# Substitutions in a minibinder against a Dictyoglomus methyltransferase

The starting design is an 83-residue minibinder that lays two helices against methylated-DNA--protein-cysteine methyltransferase from Dictyoglomus. All structures and outcomes here come from computation, not from experiment.

Target sequence: MKGALRVNNGFIMVEYEKSVIKRIYWTYKCEEEKDFPGKELFIDYFLGKKVDFGDLIIDLKRVPSIFKKIYEFTREIPYGKVISYKGIAEFLGNSKLQRVVGNAMKSNPFLIVVPCHRVVRSNGSIGNFSLGSEFKKYLLNLEGVKIENEKISCLRYWWH

Starting design: SAEVARLAQGIDDLEDQIVPALLAVKTPAGARELFRMYQAARRLFRRTSYATFAGDRAEIERVARELRELQQAFRDFEEAERQ

Predicted complex (target, then binder):
Amino acid sequence: MKGALRVNNGFIMVEYEKSVIKRIYWTYKCEEEKDFPGKELFIDYFLGKKVDFGDLIIDLKRVPSIFKKIYEFTREIPYGKVISYKGIAEFLGNSKLQRVVGNAMKSNPFLIVVPCHRVVRSNGSIGNFSLGSEFKKYLLNLEGVKIENEKISCLRYWWH
Amino acid sequence: SAEVARLAQGIDDLEDQIVPALLAVKTPAGARELFRMYQAARRLFRRTSYATFAGDRAEIERVARELRELQQAFRDFEEAERQ
């Protein structure tokens, strides 16, 4: 099944079976709004409310095992906080995994619920995003994270 | 640490069993029970993450015990479903 929520000039698309989310992605293609598991959380999120997506069920079966570990950790990054690609690699016990973490963020099949937009470079620069750096900044600003000159503006936003 | 990695893997393996069971379950009551167990597993993962950053070894041990209890609850659910 597929649901859709209009957000600005595009749509959040959710593929699901029963209560199990299979994919979450963005499209600029015109879609008809339809219900999906957790739609009310997404509505609140895009209104700038603090929400916790942690109870939504995502299907990680088709994700490579190393990406699965990365996404499960990434889900724990608090709303309005950021961590570096290096920080995630260090949590996984191998700082050499930093490139793998970056590739996992590019490949994220669960937009918002796996908050890859909360992962930034160690120097605080926003870095790349699959939907462009402006979309990443939009999501961070929505969460109250201030960005100045393409960088996280304050140490208080850092989750370790 | 190896203990934290093992704990995180055990929680992950349990979620991997719960999700297919949610897709297969035929009753609303069974679906609610599986959803509660999924939520409990997610909470254990969060507690593992926070305890790791805090260096709280006692909490890691509590989470490990609670994981074993949740694994048993899932096995009991599966057994009841076969009957």
């Amino acid at each position: 099944m597929k649901g859709a929520l209009r957000v600005n000039n595009g749509f959040i698309m959710v593929e699901y079976e029963k209560s199990v989310i299979k994919r979450i992605y963005w499209t600029y293609k015109c879609e008809e709004e339809k219900d999906f598991p957790g739609k009310e959380l997404f509505i609140d999120y895009f209104l700038g409310k603090k929400v916790d997506f942690g109870d939504l069920i995502i299907d990680l079966k088709r994700v490579p095992s190393i990406f699965k570990k990365i996404y499960e950790f990434t889900r724990e990054i608090p709303y309005g906080k950021v961590i570096s690609y290096k920080g995630i690699a260090e949590f996984l016990g191998n700082s050499k995994l930093q490139r793998v973490v970056g590739n996992a963020m590019k490949s994220n099949p669960f937009l918002i619920v796996v908050p890859c937009h909360r992962v930034v470079r160690s120097n605080g620069s926003i870095g790349n995003f699959s939907l462009g750096s402006e979309f990443k900044k939009y999501l961070l600003n929505l969460e109250g994270v201030k960005i100045e000159n393409e960088k996280i503006s304050c140490l208080r936003y850092w989750w370790h | 640490s190896a203990e934290v990695a093992r704990l995180a893997q055990g929680i992950d393996d349990l979620e991997d069993q719960i999700v297919p069971a949610l897709l297969a379950v035929k009753t609303p009551a069974g679906a609610r029970e599986l959803f509660r167990m999924y939520q409990a597993a997610r909470r254990l993962f969060r507690r593992t993450s926070y305890a790791t950053f805090a260096g709280d070894r006692a909490e890691i041990e509590r989470v490990a015990r609670e994981l074993r209890e949740l694994q048993q609850a899932f096995r009991d659910f599966e057994e009841a479903e076969r009957q």

The binder's first helix places Val19, Leu22 and Leu23 against strands carrying the target's Val20 and Ile57. Its second helix runs from that same Ile57, past the acidic Asp52, Asp55 and Glu76, to an aromatic patch formed by the target's Phe73, Phe91, Trp159 and His160. Each variant is compared with the baseline, the best design so far.

## Val25 to Asp and Arg42 to His

The binder's loop residue Val25 makes a backbone hydrogen bond with target Lys18, while Arg42, in the second helix, pairs with target Glu76 and lies against Arg75. How do aspartate and histidine fare in their places?

Predicted affinity decreases, and no reliable binding pose emerges. Histidine, shorter and mostly uncharged, probably cannot maintain the salt bridge, though either substitution could be responsible.

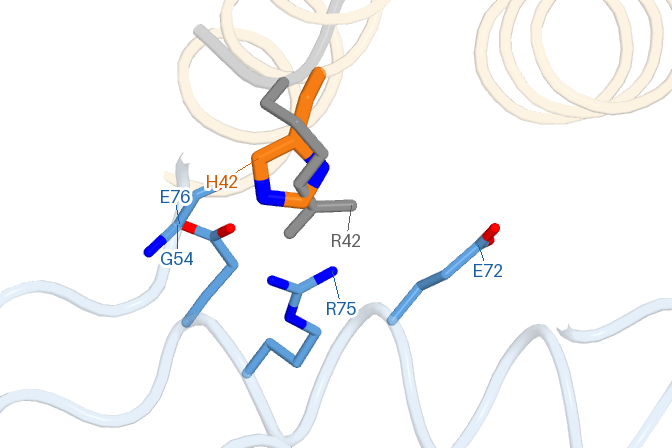
Arg42 to His, with the old side chain gray, the new one orange, and target residues including Glu72, Arg75 and Glu76 blue. These views use one predicted model apiece and draw its polar contacts as dashes; the description keeps to bonds found in a majority of the models.

## Leu23 to Val and Tyr38 to Arg

Binder Leu23 touches the target's Glu17, Lys18 and Val20. In the second helix, Tyr38 rests on target Ile57 and hydrogen-bonds to Arg75 and the Leu56 backbone. What happens when they become valine and arginine?

The pair is predicted to be deleterious, leaving the binder's placement uncertain. A new positive charge near target Arg75 is one plausible cause, and valine's shorter reach is another.

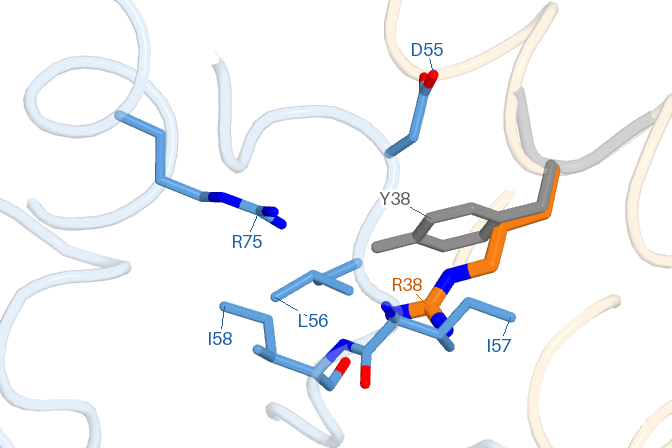
Tyr38 to Arg, superimposed on the earlier design's pose, beside target Leu56, Ile57 and Arg75.

## Leu22 to Ile and Phe53 to Glu

Binder Leu22 contacts target Ile57, and Phe53, in the second helix, sits against the aromatic patch. What follows from substituting isoleucine and glutamate?

This variant is expected to reduce affinity. Its contacts are unresolved, but a carboxylate probably suits the aromatic surface poorly. The isoleucine's effect cannot be separated out.

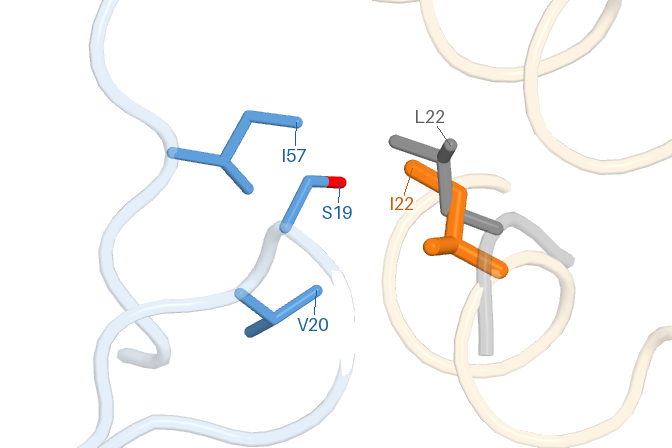
Leu22 to Ile, near target Ser19, Val20 and Ile57.

## Tyr38 to Arg and Phe53 to Leu

What if binder Tyr38, against target Ile57 and Arg75, becomes arginine while Phe53, on the aromatic patch, becomes leucine?

Predicted affinity decreases, with no well-defined complex. Losing rings at two separate contact sites may weaken the packing, although neither substitution is tested alone.

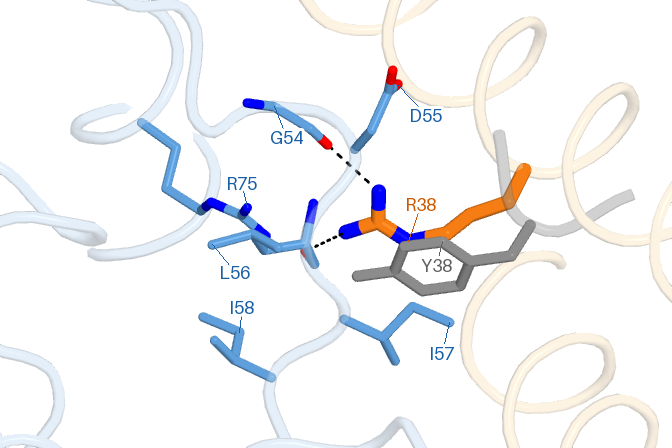
Tyr38 to Arg, with target Leu56, Ile57, Ile58 and Arg75.

## Phe35 to Thr

Phe35, in the binder's second helix, leans on target Ile57. What does a small, partly polar threonine do here?

Predicted affinity increases greatly, and this variant becomes the baseline. Thr35 still touches Ile57, while binder Tyr50 loses its contact with target Trp159. These contacts do not explain the gain; perhaps the smaller side chain lets the helix settle more comfortably.

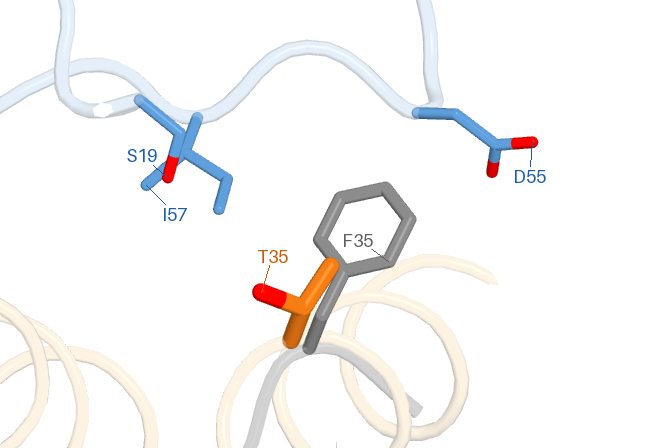
Phe35 to Thr, near target Ser19, Asp55 and Ile57.

## Tyr38 to Leu

In the Thr35 baseline, binder Tyr38 lies on target Ile57 and hydrogen-bonds to Arg75. How does leucine compare?

It is predicted to be strongly deleterious, and the binder has no dependable pose. Leucine is hydrophobic but lacks both ring and hydroxyl, suggesting that this site needs more than a nonpolar surface.

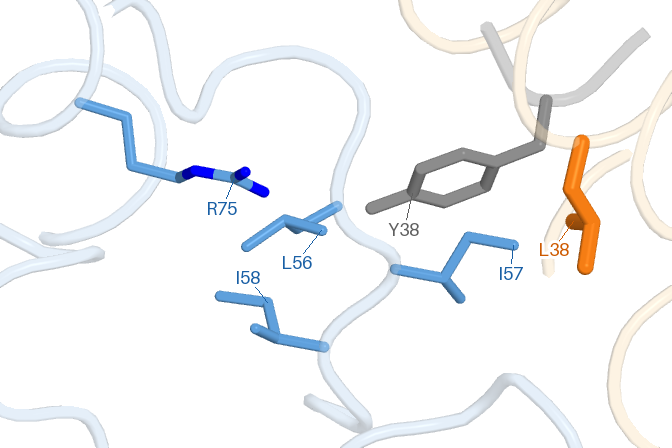
Tyr38 to Leu, beside target Ile57 and Arg75.

## Arg43 to Glu

Arg43, in the binder's second helix, only grazes target Asp55. What is the effect of reversing its charge with glutamate?

The substitution is expected to reduce affinity. Glu43 makes no persistent contact with the target, but charges act at a distance, so repulsion from Asp55 is a reasonable explanation.

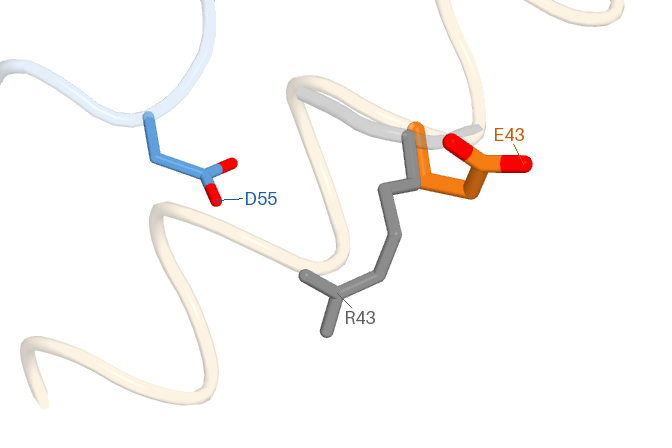
Arg43 to Glu, near target Asp55.

## Tyr38 to Gln and Arg46 to Glu

Binder Tyr38 engages target Ile57 and Arg75, while Arg46, two turns along, forms salt bridges with target Asp52 and Glu76. What happens with glutamine and glutamate, respectively?

Predicted affinity decreases sharply, and no clear binding arrangement remains. Glu46 probably turns attraction into repulsion, while Gln38 gives up the ring. Their shares of the loss are unknown.

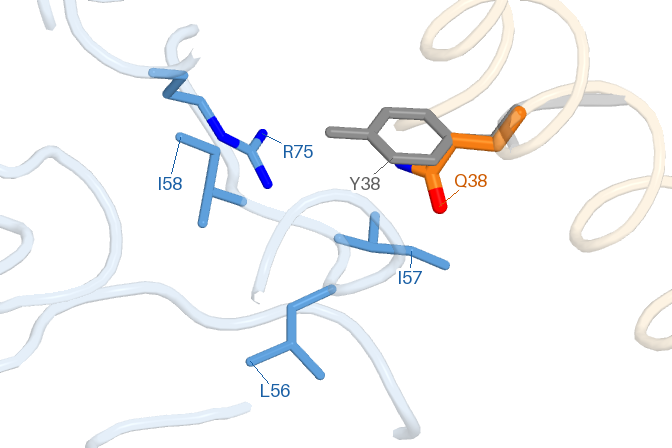
Tyr38 to Gln, overlaid on the earlier design's pose, with target Ile57 and Arg75.

## Arg42 to Leu

In this baseline, binder Arg42 bridges the target's Glu72 and Glu76 while lying against the like-charged Arg75. How does an uncharged leucine fare?

It is expected to reduce affinity greatly, and the complex becomes poorly defined. The salt bridges apparently outweigh any repulsion from Arg75.

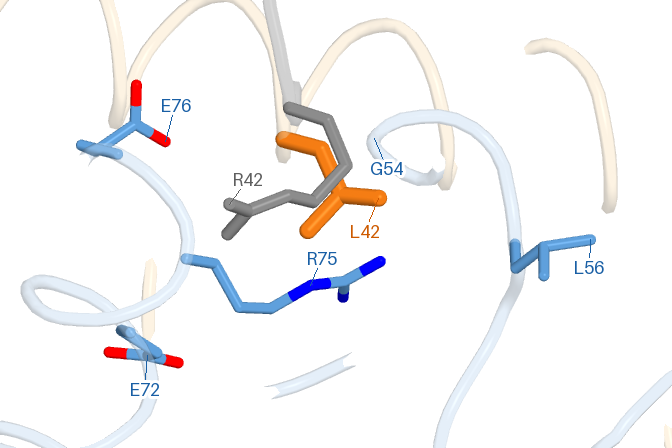
Arg42 to Leu, among target Glu72, Arg75 and Glu76.

## Arg43 to Lys

What if binder Arg43, in marginal contact with target Asp55, becomes lysine?

The substitution is predicted to be neutral, so the baseline keeps arginine. Lys43 has no lasting target contact. Since glutamate also has none yet fares worse, charge seems to matter more here than shape.

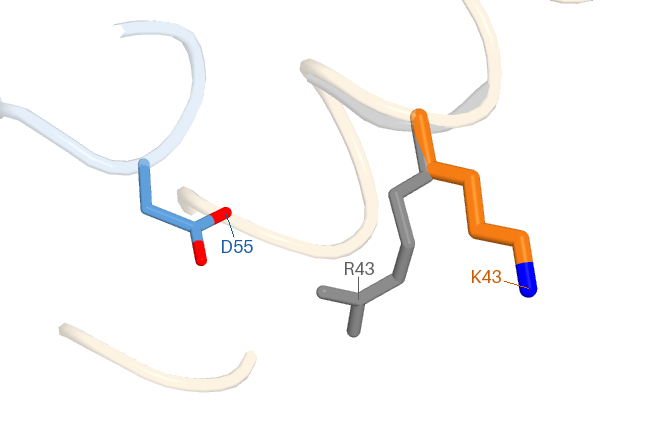
Arg43 to Lys, beside target Asp55.

## Thr35 to Gly and Arg42 to Met

Binder Thr35 touches target Ile57, and Arg42 pairs with target Glu72 and Glu76. What results from replacing them with glycine and methionine?

Predicted affinity decreases steeply, without a trustworthy pose. Methionine is long but uncharged, so it may share leucine's shortcoming at position 42. Glycine could also contribute by removing a side chain and loosening the helix.

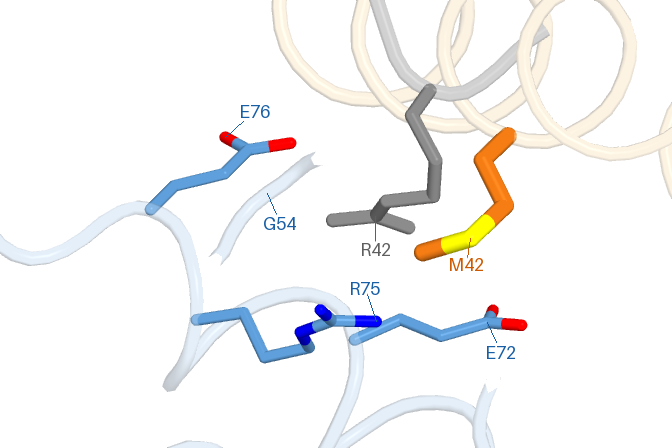
Arg42 to Met, with target Glu72, Arg75 and Glu76.

## Glu15 to His and Tyr38 to Phe

Glu15, in the binder's first helix, sits near the like-charged target Glu72, and Tyr38 meets target Ile57 and Arg75. How do histidine and phenylalanine perform?

Together they are predicted to be deleterious. His15 just brushes Glu72, and Phe38 keeps the Ile57 contact but loses the hydrogen bond to Arg75. Elsewhere, binder Arg42 gains packing and a backbone hydrogen bond with target Gly54, and binder Tyr50 returns to target Trp159. The missing hydroxyl may outweigh these gains, though His15 could also be responsible.

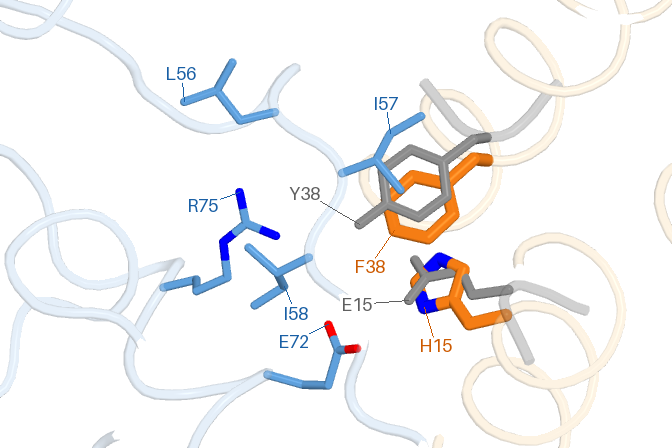
Tyr38 to Phe and Glu15 to His, with target Ile57, Glu72 and Arg75.

## Val19 to Asn

Val19, in the binder's first helix, nestles against target Val20 and Asp59. What does asparagine, similar in size but polar, do?

It is predicted to be strongly deleterious, and the binder cannot be placed reliably. The amide probably pays for shedding water against the nonpolar Val20.

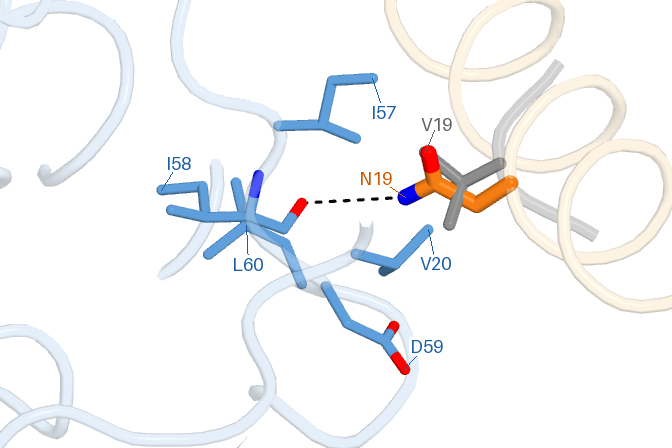
Val19 to Asn, near target Val20, Ile57 and Asp59.

## Tyr38 to Ile

What happens when isoleucine replaces binder Tyr38 against target Ile57 and Arg75?

Predicted affinity decreases greatly. Ile38 still touches Ile57 but makes no hydrogen bond to Arg75. The binder's Val19, Leu22 and Arg42 lose their respective interactions with target Asp59, Ile57 and Glu72, although Leu22 gains a backbone hydrogen bond with target Lys18. Such scattered changes suggest that tyrosine helps position both helices.

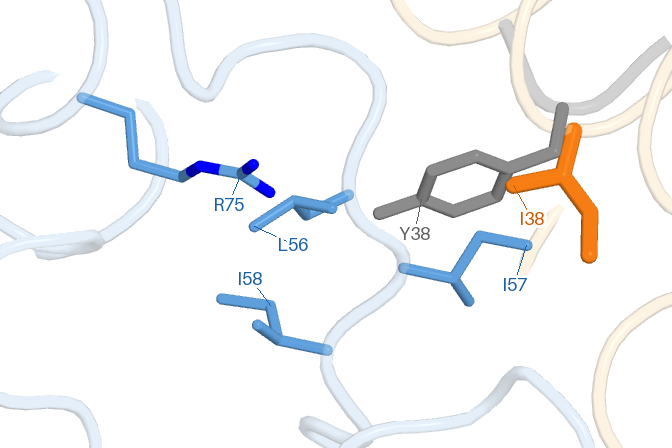
Tyr38 to Ile, beside target Ile57 and Arg75.

## Leu23 to Asp

Leu23, late in the binder's first helix, rests on target Glu17 and Val20 and makes a backbone hydrogen bond with Lys18. How does aspartate fare?

It is expected to reduce affinity severely, leaving no settled pose. A short, charged side chain would likely cover Val20 poorly and repel Glu17.

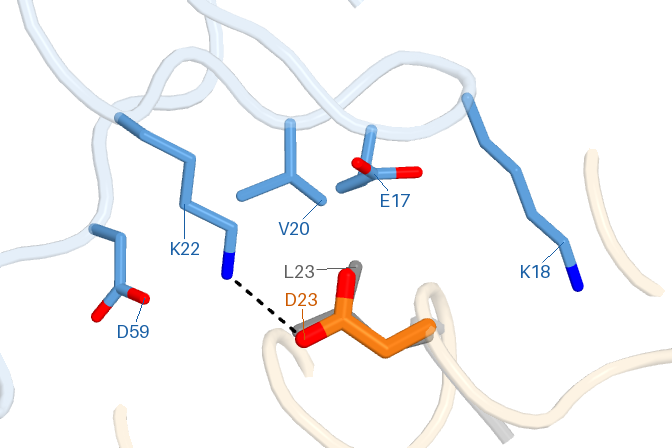
Leu23 to Asp, with target Glu17, Lys18 and Val20.

## Phe45 to Tyr and Ser49 to Val

In the binder's second helix, Phe45 lies against target Glu72, Phe73 and Glu76, while Ser49 scarcely reaches Glu76. What do tyrosine and valine do in their places?

They are expected to enhance affinity greatly, and both enter the baseline. Tyr45 preserves the packing and adds a hydrogen bond to the Phe73 backbone. Val49 contacts target Phe73, Phe91 and Trp159, and binder Tyr50 again touches Trp159. The hydrogen bond and fuller hydrophobic coverage may both help, but neither substitution can be credited alone.

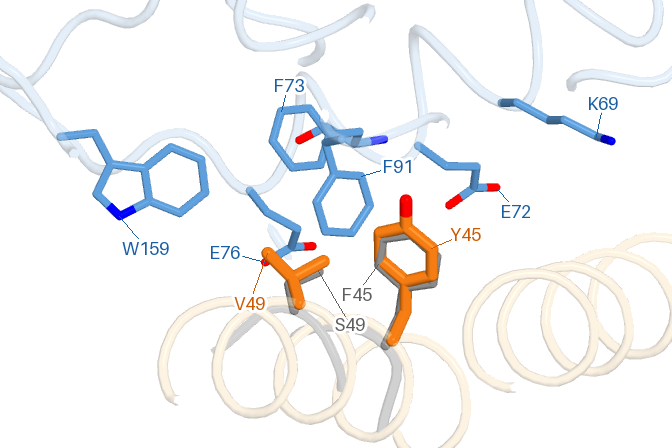
Phe45 to Tyr and Ser49 to Val, with target Phe73, Glu76, Phe91 and Trp159.

## The design with Thr35, Tyr45 and Val49

The best design overall carries Phe35 to Thr, Phe45 to Tyr and Ser49 to Val. Its interface is confidently modelled, and its predicted affinity is far above that of the starting design.

Final design: SAEVARLAQGIDDLEDQIVPALLAVKTPAGARELTRMYQAARRLYRRTVYATFAGDRAEIERVARELRELQQAFRDFEEAERQ

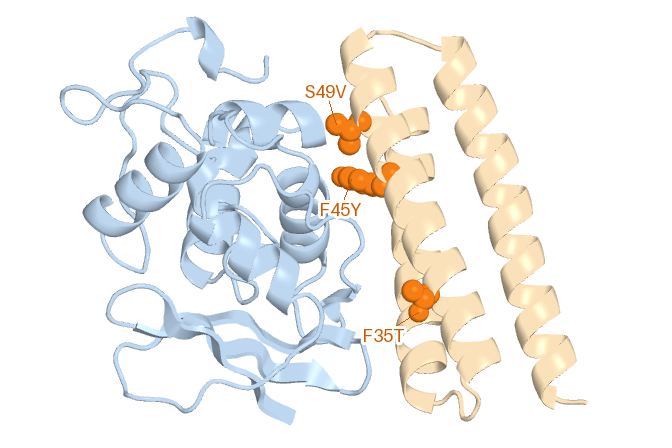
The final complex, with the target pale blue, the binder pale orange, and the substituted Thr35, Tyr45 and Val49 as orange spheres.

## What this target wants from a binder

Around the target's Val20 and Ile57, the predictions favor nonpolar side chains such as the binder's Val19 and Leu23, with threonine preferred to phenylalanine at position 35. Binder position 38 does best with tyrosine, which combines packing on Ile57 with hydrogen bonds to target Arg75 and, in the final design, the Ile58 backbone.

Opposite the target's acidic Asp52, Asp55, Glu72 and Glu76, they favor positive charge: arginine at binder position 42, arginine or lysine at 43 and, less certainly, arginine at 46. At the aromatic patch, they favor the binder's Tyr45 and Val49 together, alongside the retained Phe53.

The predictions argue against polar or acidic residues at binder positions 19 and 23, aliphatic replacements for Tyr38, and removing or reversing the positive charges that face the target's acidic residues.